Tuning a nanobody against a ray phosphodiesterase

The target was high affinity cGMP-specific 3',5'-cyclic phosphodiesterase 9A-like isoform X3 from Batoidea, possibly just one domain of it.

Target sequence: MLSCIEYMFHSLGLVNQFNINGITLKRWLLSVQENYRENPFHNFRHSFCVTQTMHGMIQLCELQARLKPIDILILMTSAVCHDLDHPGLNNT

Starting nanobody, numbered sequentially along the chain: QVQLVESGGGLVQPGGRLRLSCAASGFTSLLPAMQWYRQSPGTERELVAAIIPYFGVTDYGDSVKGRFTISRDNAKTTVYLEMNSLKPEDTATYYCSAVTHGRQYWGRGTQVTVSS

Backbone model:
Amino acid sequence: MLSCIEYMFHSLGLVNQFNINGITLKRWLLSVQENYRENPFHNFRHSFCVTQTMHGMIQLCELQARLKPIDILILMTSAVCHDLDHPGLNNT
Amino acid sequence: QVQLVESGGGLVQPGGRLRLSCAASGFTSLLPAMQWYRQSPGTERELVAAIIPYFGVTDYGDSVKGRFTISRDNAKTTVYLEMNSLKPEDTATYYCSAVTHGRQYWGRGTQVTVSS
Repeated sequence: MLSCIEYMFHSLGLVNQFNINGITLKRWLLSVQENYRENPFHNFRHSFCVTQTMHGMIQLCELQARLKPIDILILMTSAVCHDLDHPGLNNT
Repeated sequence: QVQLVESGGGLVQPGGRLRLSCAASGFTSLLPAMQWYRQSPGTERELVAAIIPYFGVTDYGDSVKGRFTISRDNAKTTVYLEMNSLKPEDTATYYCSAVTHGRQYWGRGTQVTVSS
């Protein structure tokens, strides 16, 4: 799952555009995954599905032609962190 | 509950300086991507600056590049906007924003007025 997310960031050009260090990207994903393990009602697999959907939507809707690169980076990072949750917020 | 509280706005003369603060609470262990937006009456909100702490990435609107700096403190709970060489065109309500839990959250805003 982590390698697929890394590929999505590369395929959108975000790594090159923002000079993101590959070790930093991997370390960030590991940190996110560790935060999900501390919250048993949320799991990284669901966050992966949300991220994969966001990546497909960006391509299908041609959002890179309509949004600034920073907006695309924000969308992808927010999708990865989608279920890093506060207890009791399930109905929002 | 996510809360964003802006402060530091005010009246300043052209060429002056201001520092805006955004106190953020209600996040778990990772600080999300955060932004400053601004809006003048009769206009759409425009992105002023963005910070993505995980990657050390910052970005700015074209009209403020070289004059404004976004940063965060080491405690990761406050984001700043340093505003230098202020112009009358910078007059607006400035909003702090964060994107987390698939939603965009907004503060109530702080007014910046640049006038002689």

All structures and binding outcomes here were computed, with no experimental measurements behind them.

1. The first variant combined Y54W and V99I. The binder's Y54, in CDR2, rested against the target's W28, while V99, in CDR3, met target residues I74 and S78. The predicted verdict was a roughly equivalent binder, so the starting design remained the incumbent. W54 kept the W28 contact, but I99 only grazed its partners. The extra bulk apparently added little.

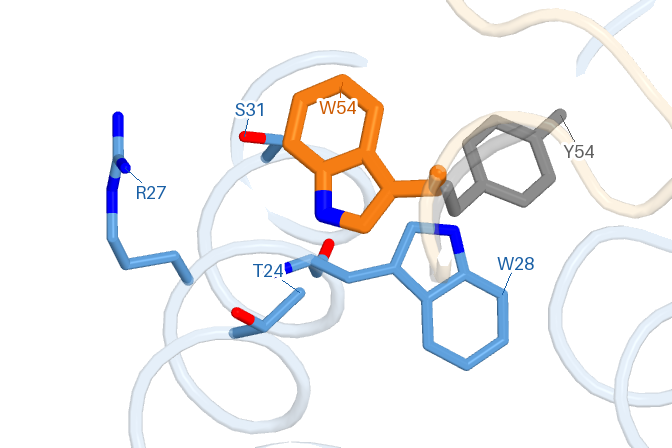
Y54W beside the target's T24, R27, W28 and S31, with the old side chain gray, the new one orange and target residues blue. Here and below, any dashes link polar atoms that lie close in one sampled model; some don't hold up in repeat predictions, and the text doesn't count them.

2. G26Q changed a CDR1 glycine with no steady target contact, and D59I replaced a CDR2 aspartate lying against the target's I70. Together they were predicted to impair binding severely. The variant could not be placed reliably on the target. Losing glycine's flexibility or aspartate's polarity might have been responsible.

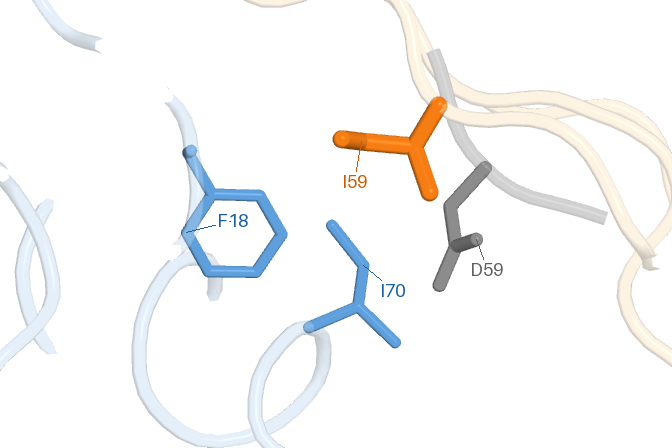
D59I near the target's F18 and I70.

3. Y54R and D59P altered the binder's contacts with the target's W28 and I70, respectively. The variant was expected to bind far more weakly than the incumbent. No dependable binding geometry emerged. Arginine put a charge where an aromatic ring had been, and proline constrained the backbone; either could have hurt.

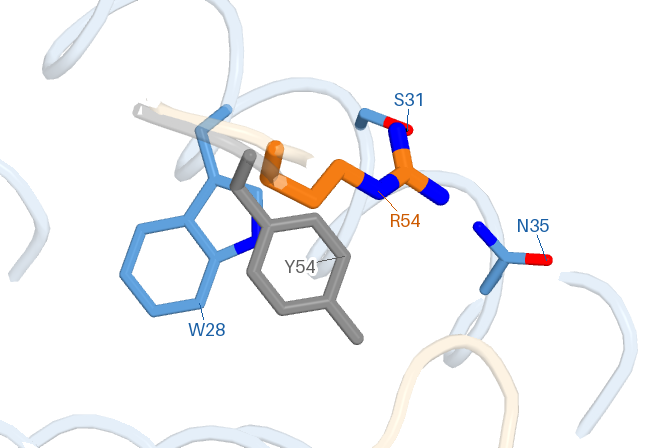
Y54R near the target's W28, S31 and N35.

4. L30I changed a CDR1 leucine touching the target's V32 and N35, while H101G removed a CDR3 side chain that skimmed its H82, D85 and H86. The result was tighter predicted binding, and this became the incumbent. I30 added the target's S31 to its contacts, and the G101 backbone hydrogen-bonded to H86. The binder's T100 also reached the target's D85. Glycine may have let CDR3 settle closer, although the two mutations were not separated.

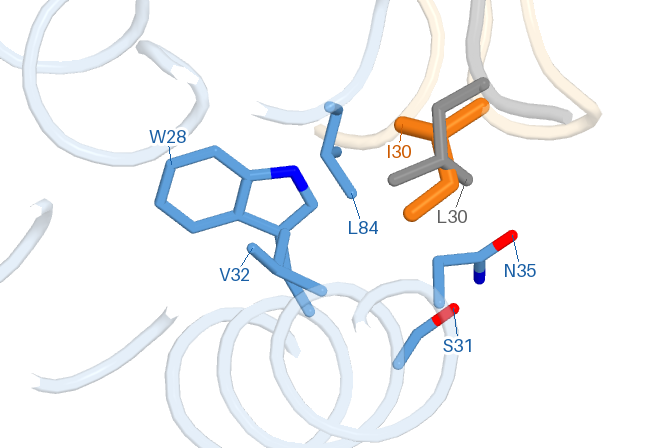
L30I among the target's W28, S31, V32, N35 and L84.

5. Next came I52L, F55L and G102R. In CDR2, I52 touched the target's L73 and F55 lay against its I20, L25 and W28; in CDR3, G102 brushed its S78 and H82. The variant was expected to surpass the incumbent, and replaced it. L52 spread across target helix residues L73, I74 and T77, while L55 kept the phenylalanine's partners. R102 hydrogen-bonded to H82, leaned on H86 and formed a salt bridge with D83. Broader hydrophobic contact and charge pairing could both have helped.

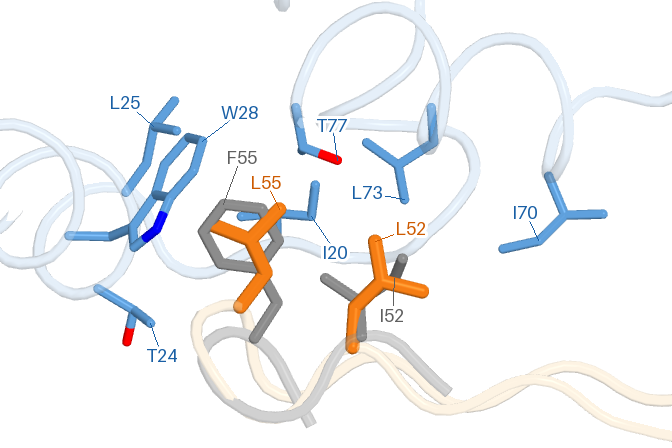
F55L and I52L with the target's I20, L25, W28, L73 and T77.

6. G101K alone put a long, charged side chain where glycine now only grazed the target's S78, C81 and H82. The predicted verdict was a badly impaired binder. K101 formed a salt bridge with the target's D85 and a hydrogen bond to its H82 backbone, but the nanobody shifted, and its I30, Q35 and T100 lost contacts. Making room for lysine probably cost more than the new bonds returned.

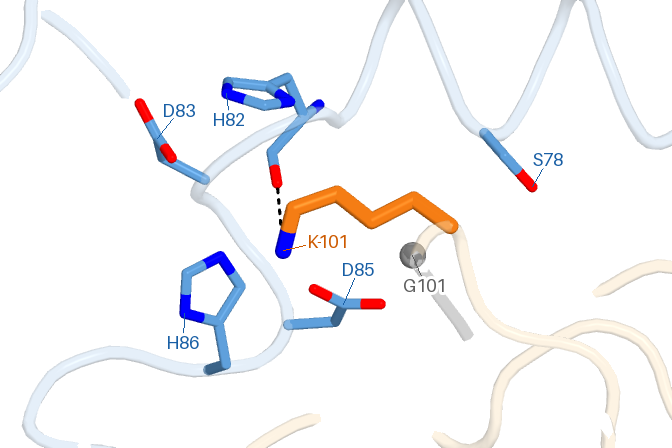
G101K near the target's H82, D83 and D85, with the old binder superimposed on the new pose.

7. L52Q and L55V changed the leucine on the target's L73, I74 and T77 and the leucine on its I20, L25 and W28. The pair was predicted to weaken binding drastically, and the variant's position on the target was uncertain. Glutamine brought a polar group to a largely oily surface, while valine may have lacked the reach.

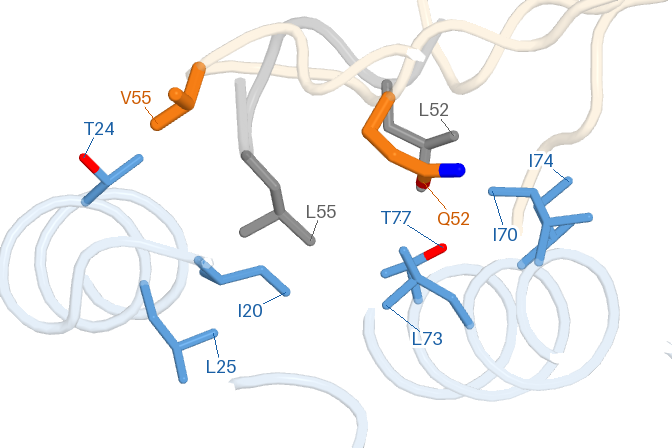
L52Q and L55V, overlaid on the earlier pose, near the target's I20, L25, L73 and I74.

8. L55Y enlarged the residue facing the target's I20, L25 and W28, and R102Y replaced the arginine paired with its D83. Binding was expected to be much weaker than the incumbent's, and no trustworthy complex was obtained. Tyrosine could not supply the salt bridge. Position 55 had previously accommodated phenylalanine, so any trouble there may have involved the hydroxyl.

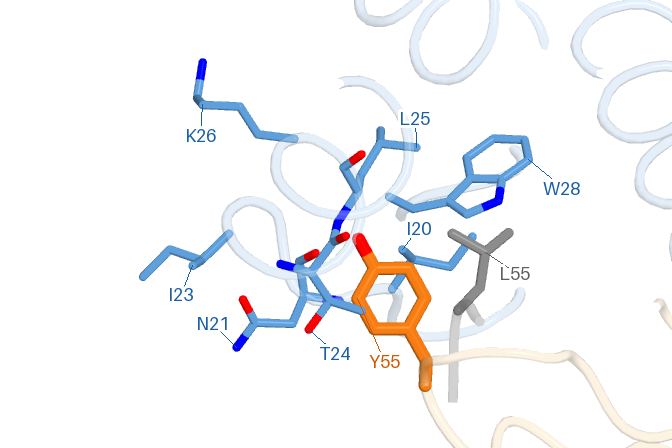
L55Y, overlaid on the earlier pose, near the target's I20, T24, L25 and W28.

9. I30Y, L52Y and D59F introduced aromatic rings. The old residues touched the target at V32, N35 and L84 (I30), at L73, I74 and T77 (L52), and at F18 and I70 (D59). What the trio produced was weaker predicted binding. Y30 gained the target's W28, but Y52 lost I74, F59 lost F18, and the binder's Q35, A50 and L55 also gave up contacts. The rings may have disturbed a close fit.

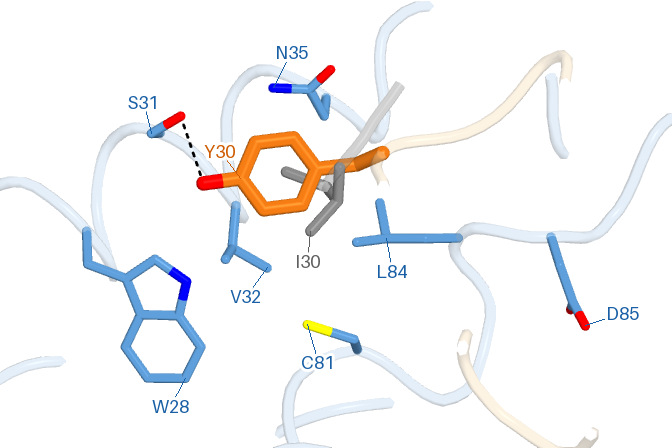
I30Y among the target's W28, V32, N35 and L84.

10. A50R replaced a small CDR2 residue against the target's I70, and G101P stiffened the spot beside its S78, C81 and H82. The variant was expected to fall far short of the incumbent, and it could not be docked with confidence. Arginine may have crowded I70, or proline may have blocked a backbone shape that glycine allowed.

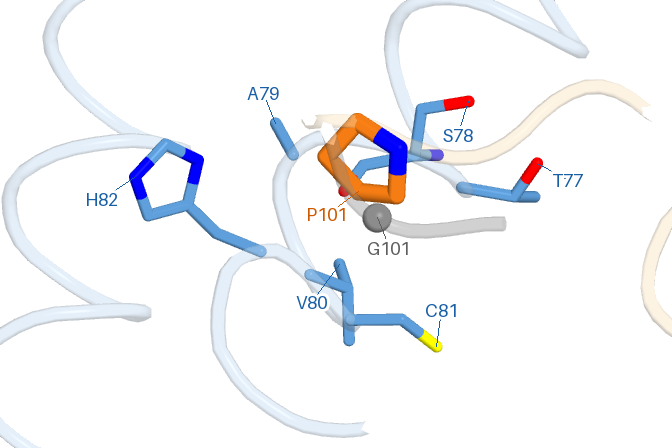
G101P, overlaid on the earlier pose, near the target's S78, C81 and H82.

11. L52Y, L55I and R102K changed the contacts with the target's L73 helix, its I20/L25/W28 patch and its H82/D83 loop, respectively. The predicted verdict was a much poorer binder, with no reliable placement. Two of these mutations looked conservative, but isoleucine branches closer to the backbone than leucine, and lysine lacks arginine's flat hydrogen-bonding group. Either difference, or the bulk of Y52, could have mattered.

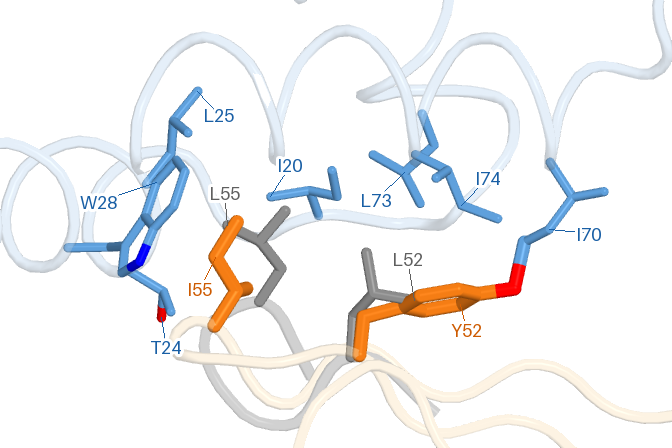
L55I and L52Y with the target's I20, L25, W28, L73 and I74.

12. Y54F removed the hydroxyl from the ring against the target's W28, and V99T added one to the residue against its I74. The pair left predicted binding about where it was, and the incumbent stayed. F54 kept W28 and added the target's T77, while the valine-sized T99 held on to I74. The tyrosine hydroxyl seemed dispensable.

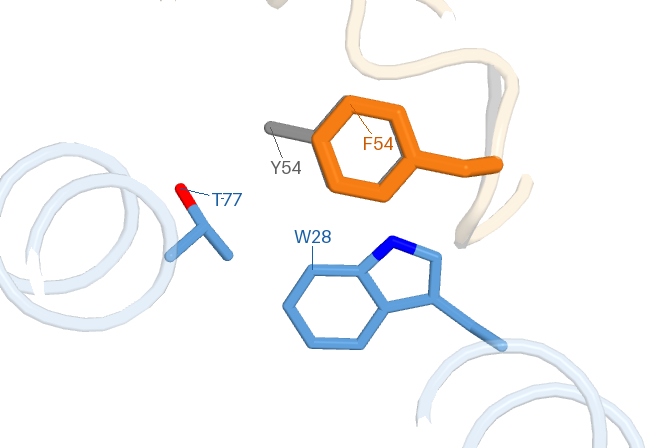
Y54F beside the target's W28 and T77.

13. D59T, R102P and Y105L came together. D59 touched the target's F18 and I70, R102 engaged its H82, D83 and H86, and Y105, in CDR3, skimmed its D85. Far weaker binding was expected, and the modelled arrangement was unreliable. Proline removed the salt-bridging side chain and restricted the loop, a plausible cause that this combination could not isolate.

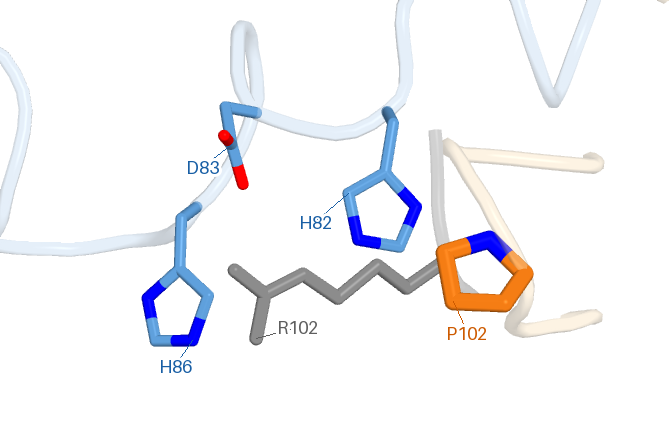
R102P, overlaid on the earlier pose, near the target's H82, D83 and H86.

14. V57F enlarged a CDR2 valine nestled against the target's F18, I20 and L73, and V99F enlarged the one on its I74. They produced a steep drop in predicted binding, without a credible binding position. One or both sites probably lacked space for a ring.

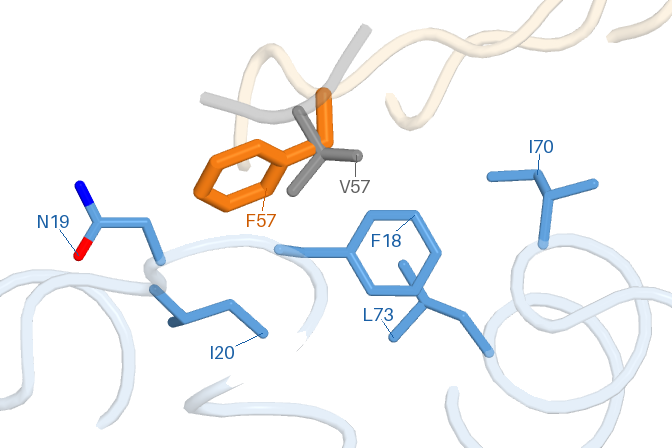
V57F near the target's F18, I20, I70 and L73.

15. P32I replaced a CDR1 proline that had no consistent contact with the target. The variant was expected to outdo the incumbent, and took its place. I32 reached target helix residues T77, S78 and C81, and the binder's I30 and Y54 both picked up the target's L89, although L55 lost I20 and T100 lost D85. Isoleucine probably filled unused space, and removing proline may also have relaxed the loop.

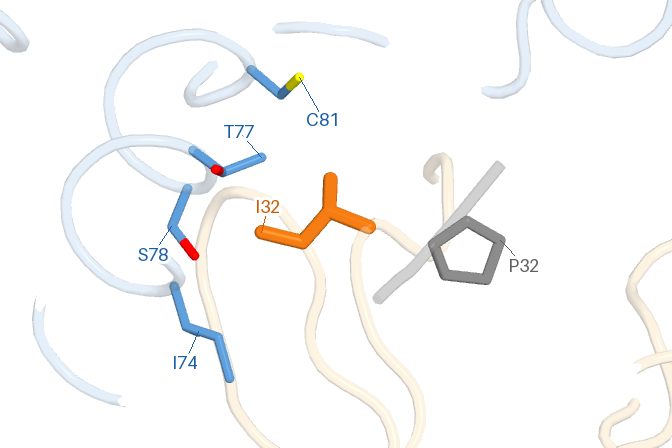
P32I beside the target's I74, T77, S78 and C81.

16. I32L, L52W and Y54G changed residues touching the target at T77, S78 and C81 (I32), at L73, I74 and T77 (L52), and at W28 and L89 (Y54). The predicted verdict was a greatly weakened binder. The nanobody moved: W52 added the target's I70, L32 traded S78 for W28, and G54 hardly reached W28. The binder's I30, A33 and A50 lost contacts too. Added bulk at 52 and the missing ring at 54 were both plausible causes.

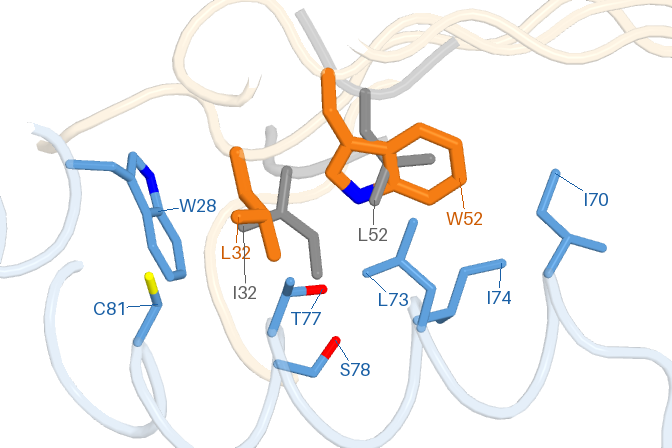
L52W and I32L with the target's W28, I70, L73, T77 and C81.

17. V57L alone lengthened the side chain against the target's F18, I20 and L73. It was predicted to impair binding sharply. L57 retained those partners, but the binder's I32 lost the target's S78 and A50 lost its I70. These modest changes did not fully explain the drop, though they suggested that even one extra carbon strained the fit.

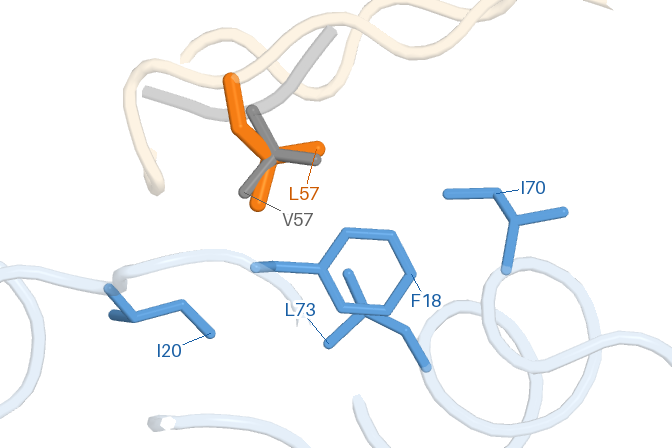
V57L among the target's F18, I20, I70 and L73.

18. S29H changed a CDR1 serine grazing the target's L84, D85 and H86, while D59N neutralized the aspartate against its F18 and I70. Binding was expected to be about on par with the incumbent, which stayed. H29 touched the loop only lightly, N59 kept both partners, and the binder's I30 and Y54 lost the target's L89. The charge at 59 appeared unnecessary.

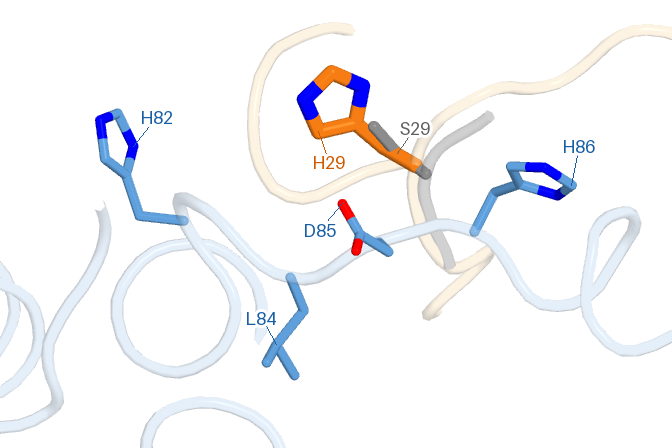
S29H near the target's H82, L84, D85 and H86.

The best design overall was variant 15, carrying L30I, P32I, I52L, F55L, H101G and G102R. It was predicted to bind far better than the starting nanobody, with moderate confidence in the modelled interface.

Final sequence: QVQLVESGGGLVQPGGRLRLSCAASGFTSILIAMQWYRQSPGTERELVAAILPYLGVTDYGDSVKGRFTISRDNAKTTVYLEMNSLKPEDTATYYCSAVTGRRQYWGRGTQVTVSS

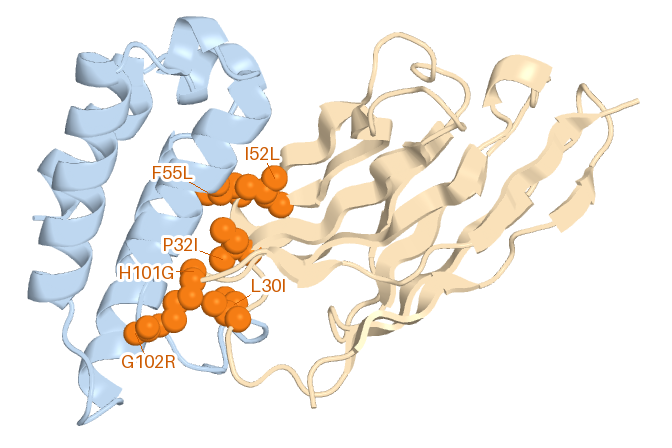
The final complex, with the target pale blue, the binder pale orange and side chains that differ from the start as orange spheres.

For this target, the predictions favored closely fitted hydrophobic side chains along the helix from I70 to C81. That meant the binder's I32 against T77, S78 and C81, L52 across L73, I74 and T77, and small residues at 33 and 50. The target's W28 was well served by an aromatic at 54 and leucine at 55, and its F18/I20 patch by valine at 57. Position 99 accepted valine, isoleucine or threonine, and 59 accepted aspartate or asparagine.

Along the target's H82 to L89 loop, the predictions favored the binder's I30 against L84 and L89, a flexible glycine at 101, and arginine at 102 to pair with D83. They argued against enlarging 57 or putting lysine at 101, each of which was tested alone. Less certainly, because other mutations came with them, they disfavored rings at 52 and 99, replacing L55 or R102, and proline at 59 or 101.